The starting design is a 73-residue minibinder against a Suppressor of fused-like domain-containing protein from Actinomycetes.

Target sequence: MEVVHYDLGPQRRETVPDLRVLVVGPGPRGDSWAYVTAGCWAAMETDGRGLEFVMTAQVSDQRFIDLMAMIAYYHCGGHRLDLEHSMPIGEPWVPGSTCDHLLISLPYLHGPDLEHCPLPEGHARILWALPVTTAEIEFRRSHGHEALEQLFDTAGIIPTDPFRASVV

Starting design: ELERRVRIFAHAAAVLNRRPGERTFRFEGVDEDDPDPGVEKTYYLVVTIHPDGSVESEVYVETPSGELILVMR

This is the structural model for those sequences.
């Protein structure tokens, strides 16, 4: 378990000042790695309400820290992510994967205990950046978010499996 | 700003890794209340997970003499 300071460089530092990523390895009750941002709430909060993001992966790798920084910059830099929004990665999230987008979702792997983070002056909501395929994003656009979630449930996807099959 | 980041991390660490025990994280931050602007201080976030699943977190700042002073619970 470690905290990583991510310097976005001189041009981006003002967008997400002092961005940090918490890296949490597998515990007794889990078998995956989790990556959580801190800095998005401070950059974007309104009336004490704002977001942070979590990603879950099978291994510890710098790439996932880089992806968390990409999410932070995308959100705080003008795209303003929220639940059910998506972000293109431009490449697979893991080499060899077909998942090349992130879908902002409820953190079902960890539940509302992770999602709702009380703060002295407000509340941070931690949302899940779920790796998905382009086809799944297109399906969601055509059929709605709940229809896509039903397909995920029916298929029993393992969201951290980089080689999971697309459900559409 | 520093306090919010620390609270987010203590929260996430507690939920994501519920292994009983104590974890200490060292990091540098700027105390916005310090009269010297931009001075970085060393902090220690201590997260304690009890066997019953309850969680405590504390933040200490290190003084120039090396003493640790509790600044947040």
């Amino acid at each position: 378990m470690e905290v990583v300071h991510y310097d976005l460089g001189p041009q981006r530092r003002e967008t997400v000042p002092d961005l940090r990523v918490l890296v949490v390895g597998p515990g007794p009750r889990g078998d995956s790695w989790a990556y959580v941002t801190a800095g998005c709430w401070a950059a974007m909060e309104t009336d004490g309400r704002g977001l942070e993001f979590v990603m879950t992966a099978q291994v510890s790798d710098q790439r996932f820290i880089d992806l968390m920084a990409m999410i932070a910059y995308y959100h705080c830099g003008g795209h303003r992510l929220d639940l059910e929004h998506s972000m293109p990665i431009g490449e697979p999230w893991v080499p060899g994967s077909t998942c090349d987008h992130l879908l902002i979702s409820l953190p079902y792997l960890h539940g509302p205990d992770l999602e709702h983070c009380p703060l002295p002056e407000g509340h941070a909501r931690i949302l899940w950046a779920l790796p998905v395929t382009t086809a799944e994003i297109e399906f969601r656009r055509s059929h709605g978010h709940e229809a896509l979630e039903q397909l995920f449930d029916t298929a029993g996807i393992i969201p951290t499996d980089p080689f999971r099959a697309s459900v559409v | 700003e520093l306090e919010r980041r620390v609270r987010i991390f203590a929260h996430a660490a507690a939920v994501l890794n519920r292994r009983p025990g104590e974890r200490t994280f060292r990091f540098e931050g700027v105390d916005e209340d310090d009269p010297d602007p931009g001075v970085e201080k060393t902090y220690y976030l201590v997260v304690t997970i009890h066997p019953d699943g309850s969680v405590e977190s504390e933040v200490y700042v290190e003084t120039p003499s090396g003493e640790l002073i509790l600044v947040m619970r």

All structures and binding outcomes here are computed predictions, with nothing measured at the bench.

The binder lays its first helix across the target's strands. Binder I8, F9, A12 and L16 face a largely nonpolar surface that includes target L22, V24, V36 and A38, while binder H11 and V15 meet the helical target residues D113 and L114. Binder R4, R5 and R18 form salt bridges with target E121, D18 and D113, respectively. From the binder's first strand, F25 rests on target M1 and E2, and E28 makes a backbone hydrogen bond to target R20. Each design below is built on the best so far, the incumbent, and compared with it.

## Design 1: N17I+G29F

I'd call N17I+G29F a predicted winner for binding the target. On the helix, binder N17 lies against target M1, whereas I17 only grazes target V24. On the strand, G29 has no lasting contact, but F29 reaches target D18 and R20. Binder R18 gains a hydrogen bond to the backbone of target H110, although the salt bridges to target D18 and D113 disappear. The ring's added packing may explain the gain, but the changes are not tested separately. Both carry forward.

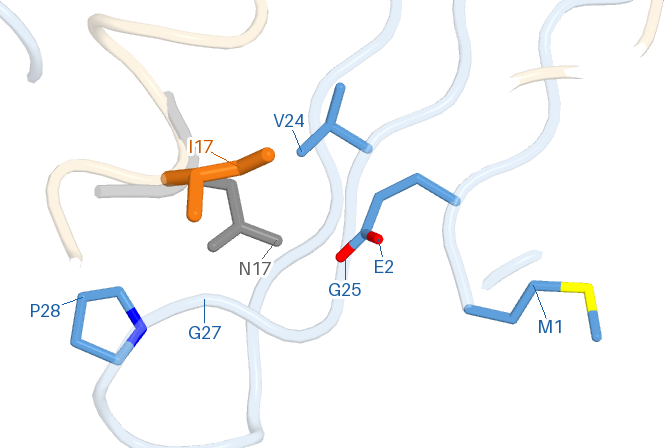
N17I beside target M1, V24 and P28, with the old side chain gray, the new one orange and target residues blue. These views use one predicted model apiece and draw its polar contacts as dashes; the text goes by what most predictions agree on, which may be fewer bonds.

## Design 2: R5V+R18G

The binder with R5V+R18G is a stronger predicted hit than the incumbent. At helix position 5, valine keeps arginine's contact with target A38 but gives up its hydrogen bonds to the backbone of target P17 and D18. In the loop, G18 loses the bond to target H110 and just brushes target P28 and R29. Binder F9 picks up target T37. Shedding hydrogen bonds is no obvious benefit, so the contacts leave the result largely unexplained. Both changes stay.

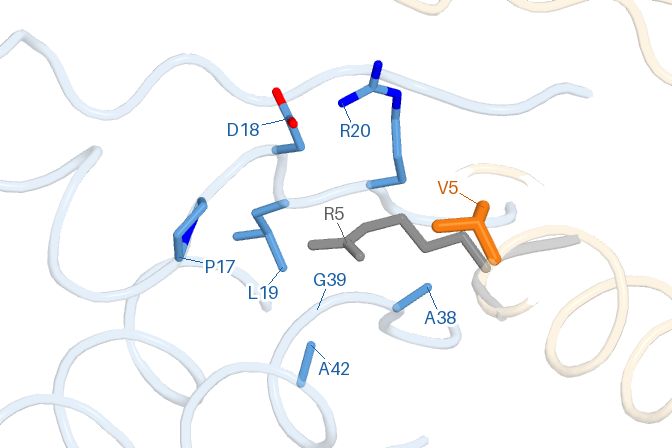
R5V with target P17, D18, R20 and A38.

## Design 3: E3K+A12E

Think of E3K+A12E as a large downgrade to modelled binding. Binder A12 sits on target V36. Glutamate there also reaches target L114 and I126, the pose shifts, and binder V5 and I8 come away from target A38. Earlier in the helix, K3 loses the contact E3 makes with target P120. A larger, charged group among nonpolar side chains is the likelier problem, and neither change is kept.

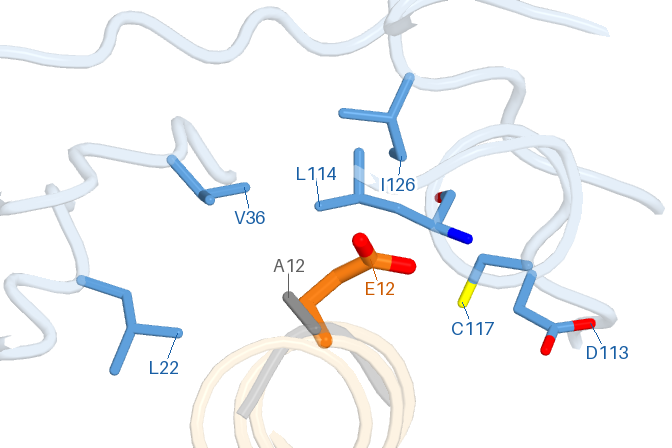
A12E among target L22, V36, L114 and I126.

## Design 4: A12K

Taken on its own, A12K appears to disfavor predicted binding strongly. With alanine, the helix rests closely on target V36; with lysine, the binder cannot be placed reliably, so there are no new contacts to read. The site probably lacks both room for a long side chain and a partner for its charge. The incumbent stands.

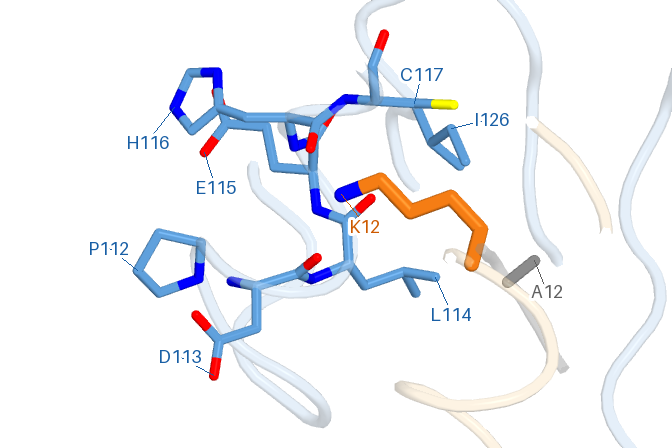
A12K laid onto the earlier design's pose, near target D113, L114, C117 and I126.

## Design 5: A12E+A13K

Versus the incumbent, the A12E+A13K variant is predicted to be much the weaker binder. Of the original helix alanines, A12 meets target V36 and A13 skims target L22. Making both long and charged leaves no dependable binding arrangement. This fits a cramped site at binder position 12, though the share due to A13K is unknown. Both are dropped.

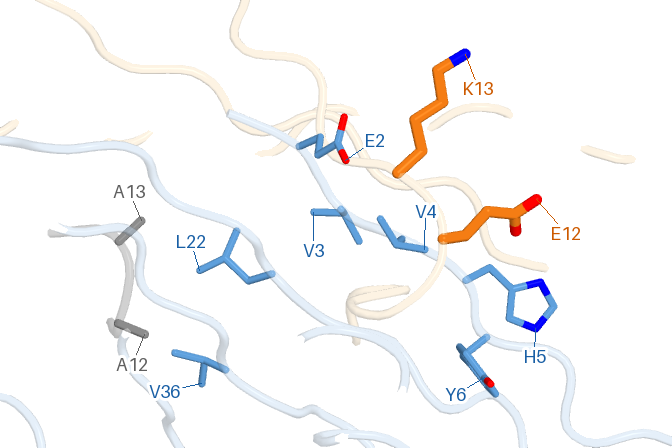
A12E+A13K overlaid on the earlier design's pose, with target V3, L22 and V36.

## Design 6: A12E+F27Y

Incorporating A12E+F27Y is expected to reduce affinity sharply. In the incumbent, A12 touches target V36 and strand residue F27 covers target V3, but the variant's placement is uncertain. Tyrosine adds only a hydroxyl, and A12E has now fared badly with different partners, so suspicion falls on the glutamate. Neither carries forward.

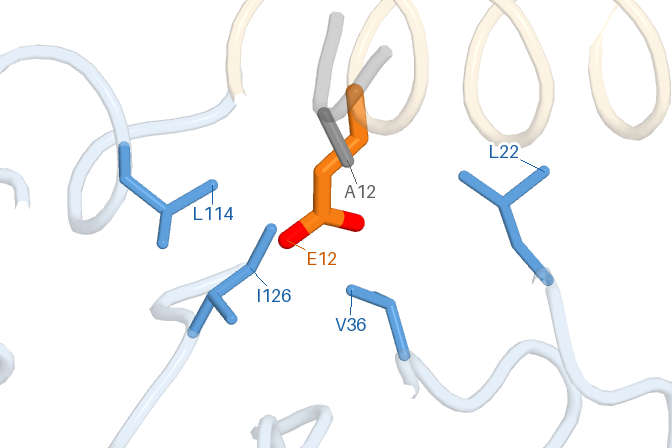
A12E superimposed on the earlier design's pose, beside target L22, V36, L114 and I126.

## Design 7: R7D+I8L

I'd call R7D+I8L a loser for computed binding. On the helix, R7 lightly touches target C117, L119 and P120, while D7 settles against P120. L8 keeps isoleucine's contacts with target A38 and E52 and adds target C117 and I126. However, binder V5 loses target A38, and binder F9 loses target V21 and T37. Leucine's different branching may unseat its neighbors, though the charge reversal could also matter. The incumbent is unchanged.

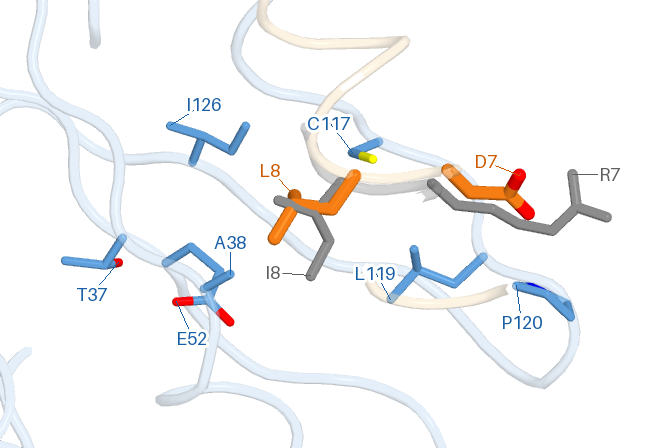
R7D+I8L with target A38, E52, C117, P120 and I126.

## Design 8: A12T

The binder with A12T is a weaker predicted hit than the incumbent. Threonine retains alanine's contact with target V36 and adds target L114, but binder F9 leaves target T37, and binder E1 comes near the like-charged target D18. Even this modest increase in bulk may disturb how the helix sits, and threonine is also more polar and less suited to helices. Alanine stays.

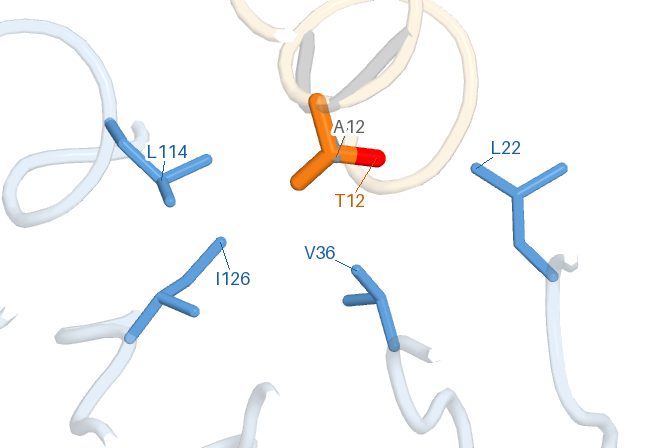
A12T among target L22, V36, L114 and I126.

## Design 9: I17Q

Think of I17Q as a downgrade to predicted binding. In the incumbent, I17 lies against target M1 at the end of the binder helix. Glutamine keeps that contact, adds target V24 and hydrogen-bonds to the backbone of target G25, while binder E1 again approaches target D18. The new bond may not repay the cost of taking a polar amide out of water. Isoleucine is retained.

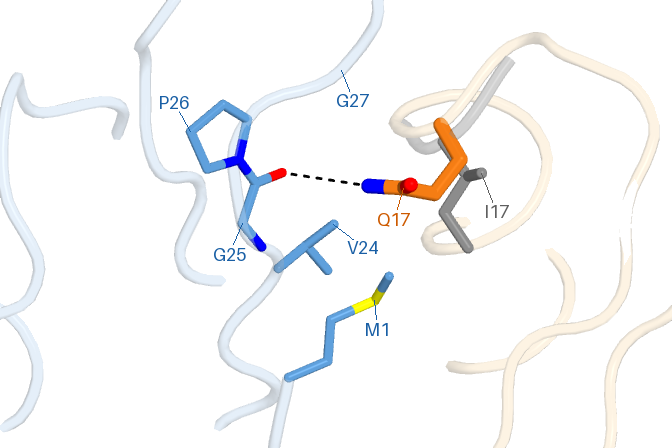
I17Q near target M1, V24 and G25.

## Design 10: E3K+A12G

Taken as a pair, E3K+A12G appears to disfavor modelled binding heavily. The incumbent's E3 and A12 touch target P120 and V36, respectively, but the variant finds no trustworthy placement. Glycine removes the methyl group facing the target and tends to loosen helices, so smaller may be no safer than larger. E3K could contribute too, and both are set aside.

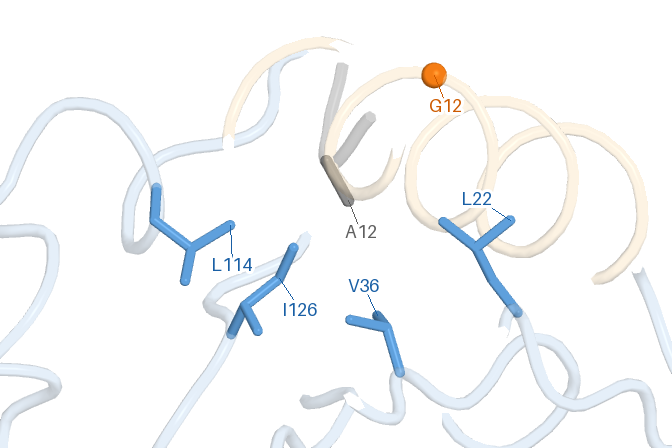
A12G laid onto the earlier design's pose, with target L22, V36, L114 and I126.

## Design 11: I8H+L16A

Against the incumbent, I8H+L16A is computed to be by far the weaker binder. Binder I8 normally meets target A38 and E52, and binder L16 nestles among target V24, A34, H110 and L114. With one made polar and the other cut short, no reliable complex emerges. Loss of nonpolar packing along the helix is a plausible cause, but the blame cannot be divided. Neither change is kept.

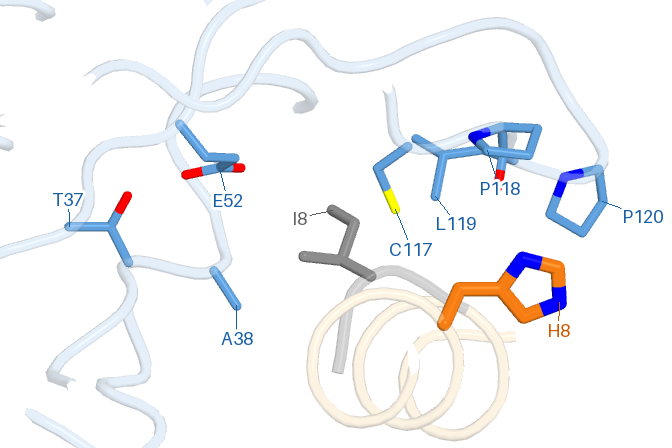
I8H with target A38, E52, C117 and L119.

## Design 12: A13V+F29W

Incorporating A13V+F29W is expected to leave affinity about the same. On the helix, V13 turns alanine's glancing touch on target L22 into firmer packing. On the strand, W29 rests on target R20 just as phenylalanine does. Binder I17 meanwhile loses target M1, so small gains and losses may cancel. The incumbent keeps A13 and F29.

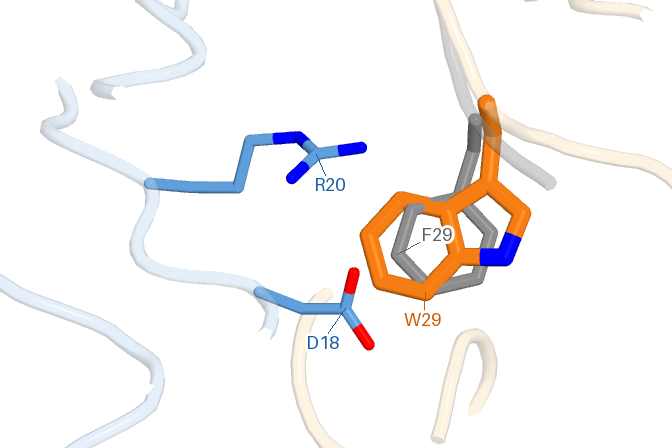
F29W beside target D18 and R20.

## Design 13: R19E

I'd call R19E a winner for predicted binding. This binder loop position lies against target P28 with either side chain, and binder I8 regains target A124. Reversing the charge might suit the neighboring target R29, but no salt bridge appears, so that explanation is tentative. R19E joins the incumbent.

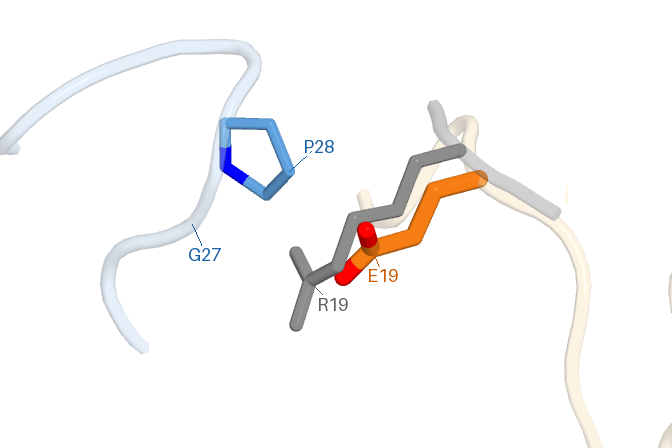
R19E next to target G27 and P28.

## Design 14: V15F+F25N

The binder with V15F+F25N is a far weaker modelled hit than the incumbent. On the helix, F15 meets target D113 and L114, as valine does. On the strand, N25 stays against target M1, E2 and V3 and adds hydrogen bonds to the backbone there, but loses phenylalanine's reach to target L22. Binder L45 also replaces I17 against target M1. Either extra bulk on the helix or the missing ring on the strand could be responsible. Both changes are dropped.

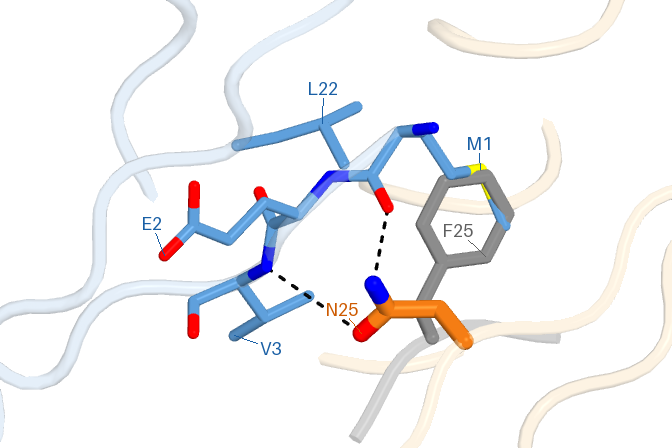
F25N with target M1, E2, V3 and L22.

## Design 15: V15F+E19H

Think of V15F+E19H as a steep downgrade to computed binding. Binder position 15 still touches target D113 and L114, and position 19 still touches target P28. Farther away, binder I8 loses target A124 and binder F29 loses target D18. V15F is common to this design and the previous one, suggesting that its ring fits poorly against the target helix, though it is not tested alone. The incumbent stands.

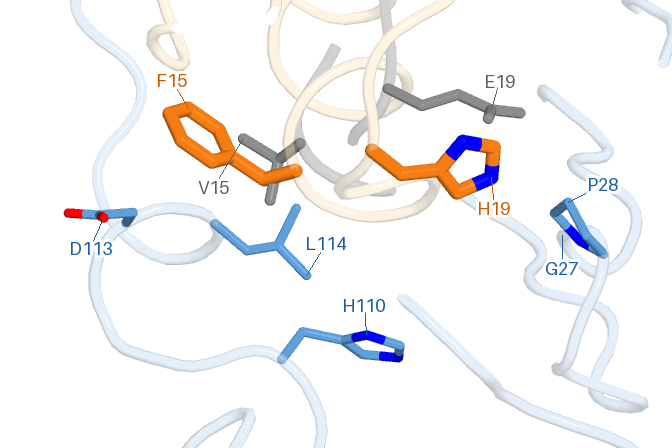
V15F+E19H with target P28, H110, D113 and L114.

## Design 16: E1S+F9M

Taken together, E1S+F9M appears to favor predicted binding. At the binder's N-terminus, E1 has no stable partner, whereas S1 makes a backbone hydrogen bond to target D18. On the helix, M9 keeps phenylalanine's contacts with target V3 and A38 but releases target R20, V21 and L22. Binder R4 leaves target L119 and gains a salt bridge with target E45. Removing a negative charge near target D18 may help, as may methionine's flexibility. Both changes carry forward.

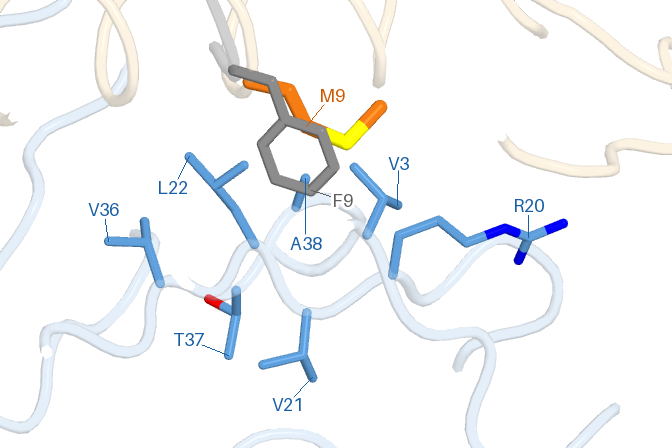
F9M among target V3, R20, L22 and A38.

## Design 17: R4Y

Versus the incumbent, the R4Y variant is predicted to be about as good a binder. From the helix, R4 lies against target W41 and A42, hydrogen-bonds to the latter's backbone and pairs with target E45. Tyrosine keeps target W41 but turns to target L119 and P120, with a hydrogen bond to target E121. One set of interactions seems to substitute for the other, and R4 stays.

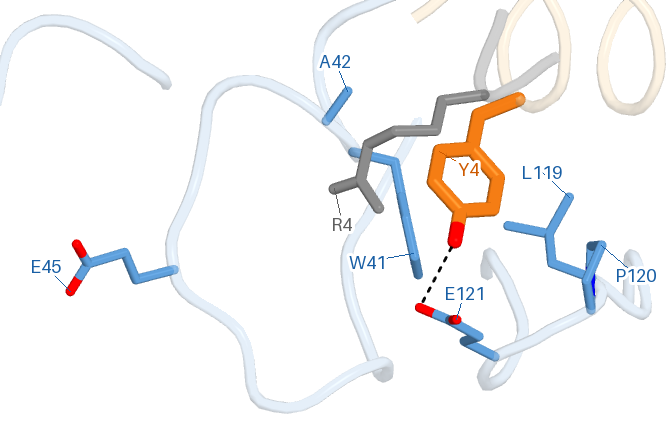
R4Y with target W41, A42, E45, L119, P120 and E121.

## The best design and what the target wants

Design 16 is the best overall, carrying E1S+R5V+F9M+N17I+R18G+R19E+G29F. Its predicted binding is far better than that of the starting design, and its interface is modelled with confidence.

Final sequence: SLERVVRIMAHAAAVLIGEPGERTFRFEFVDEDDPDPGVEKTYYLVVTIHPDGSVESEVYVETPSGELILVMR

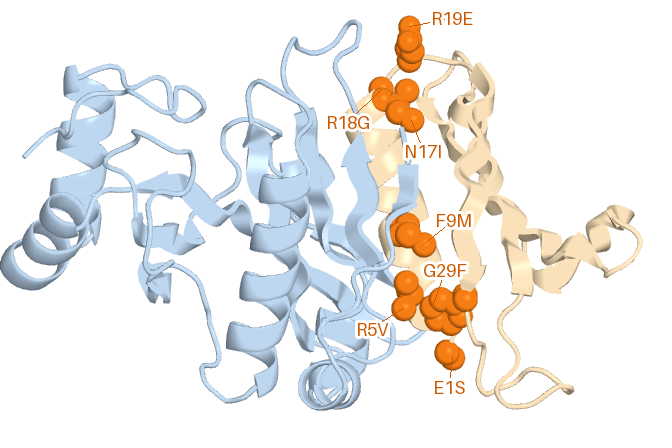
The whole final complex, with the target pale blue, the binder pale orange and side chains that differ from the start as orange spheres.

The predictions favor a closely seated helix with a mostly nonpolar face. The clearest preference is alanine at binder position 12, over target V36: threonine and lysine each lose on their own, and every design with glutamate or glycine there fares far worse. Around it, the favored binder has V5, I8 and M9 on target A38, a compact V15 on target D113 and L114, and L16 between target V24 and L114. Binder H11 bonds to the target helix's backbone, and F25, F27, E28 and F29 extend the interface along the strand. Support for these surrounding positions comes from contacts or paired changes and is less direct.

At the binder's edges, the predictions prefer isoleucine to glutamine at 17 and glutamate to arginine at 19, while the small, uncharged S1 and G18 each belong to a favored pair. Position 4 accepts arginine or tyrosine, both able to lie on target W41 while reaching a polar partner. The predictions argue against charge or bulk at 12 and, less certainly, against a large ring at 15 or polar or shortened replacements at 8, 16 and 25. They give no reason to pursue an extra contact at the expense of how the rest of the helix sits.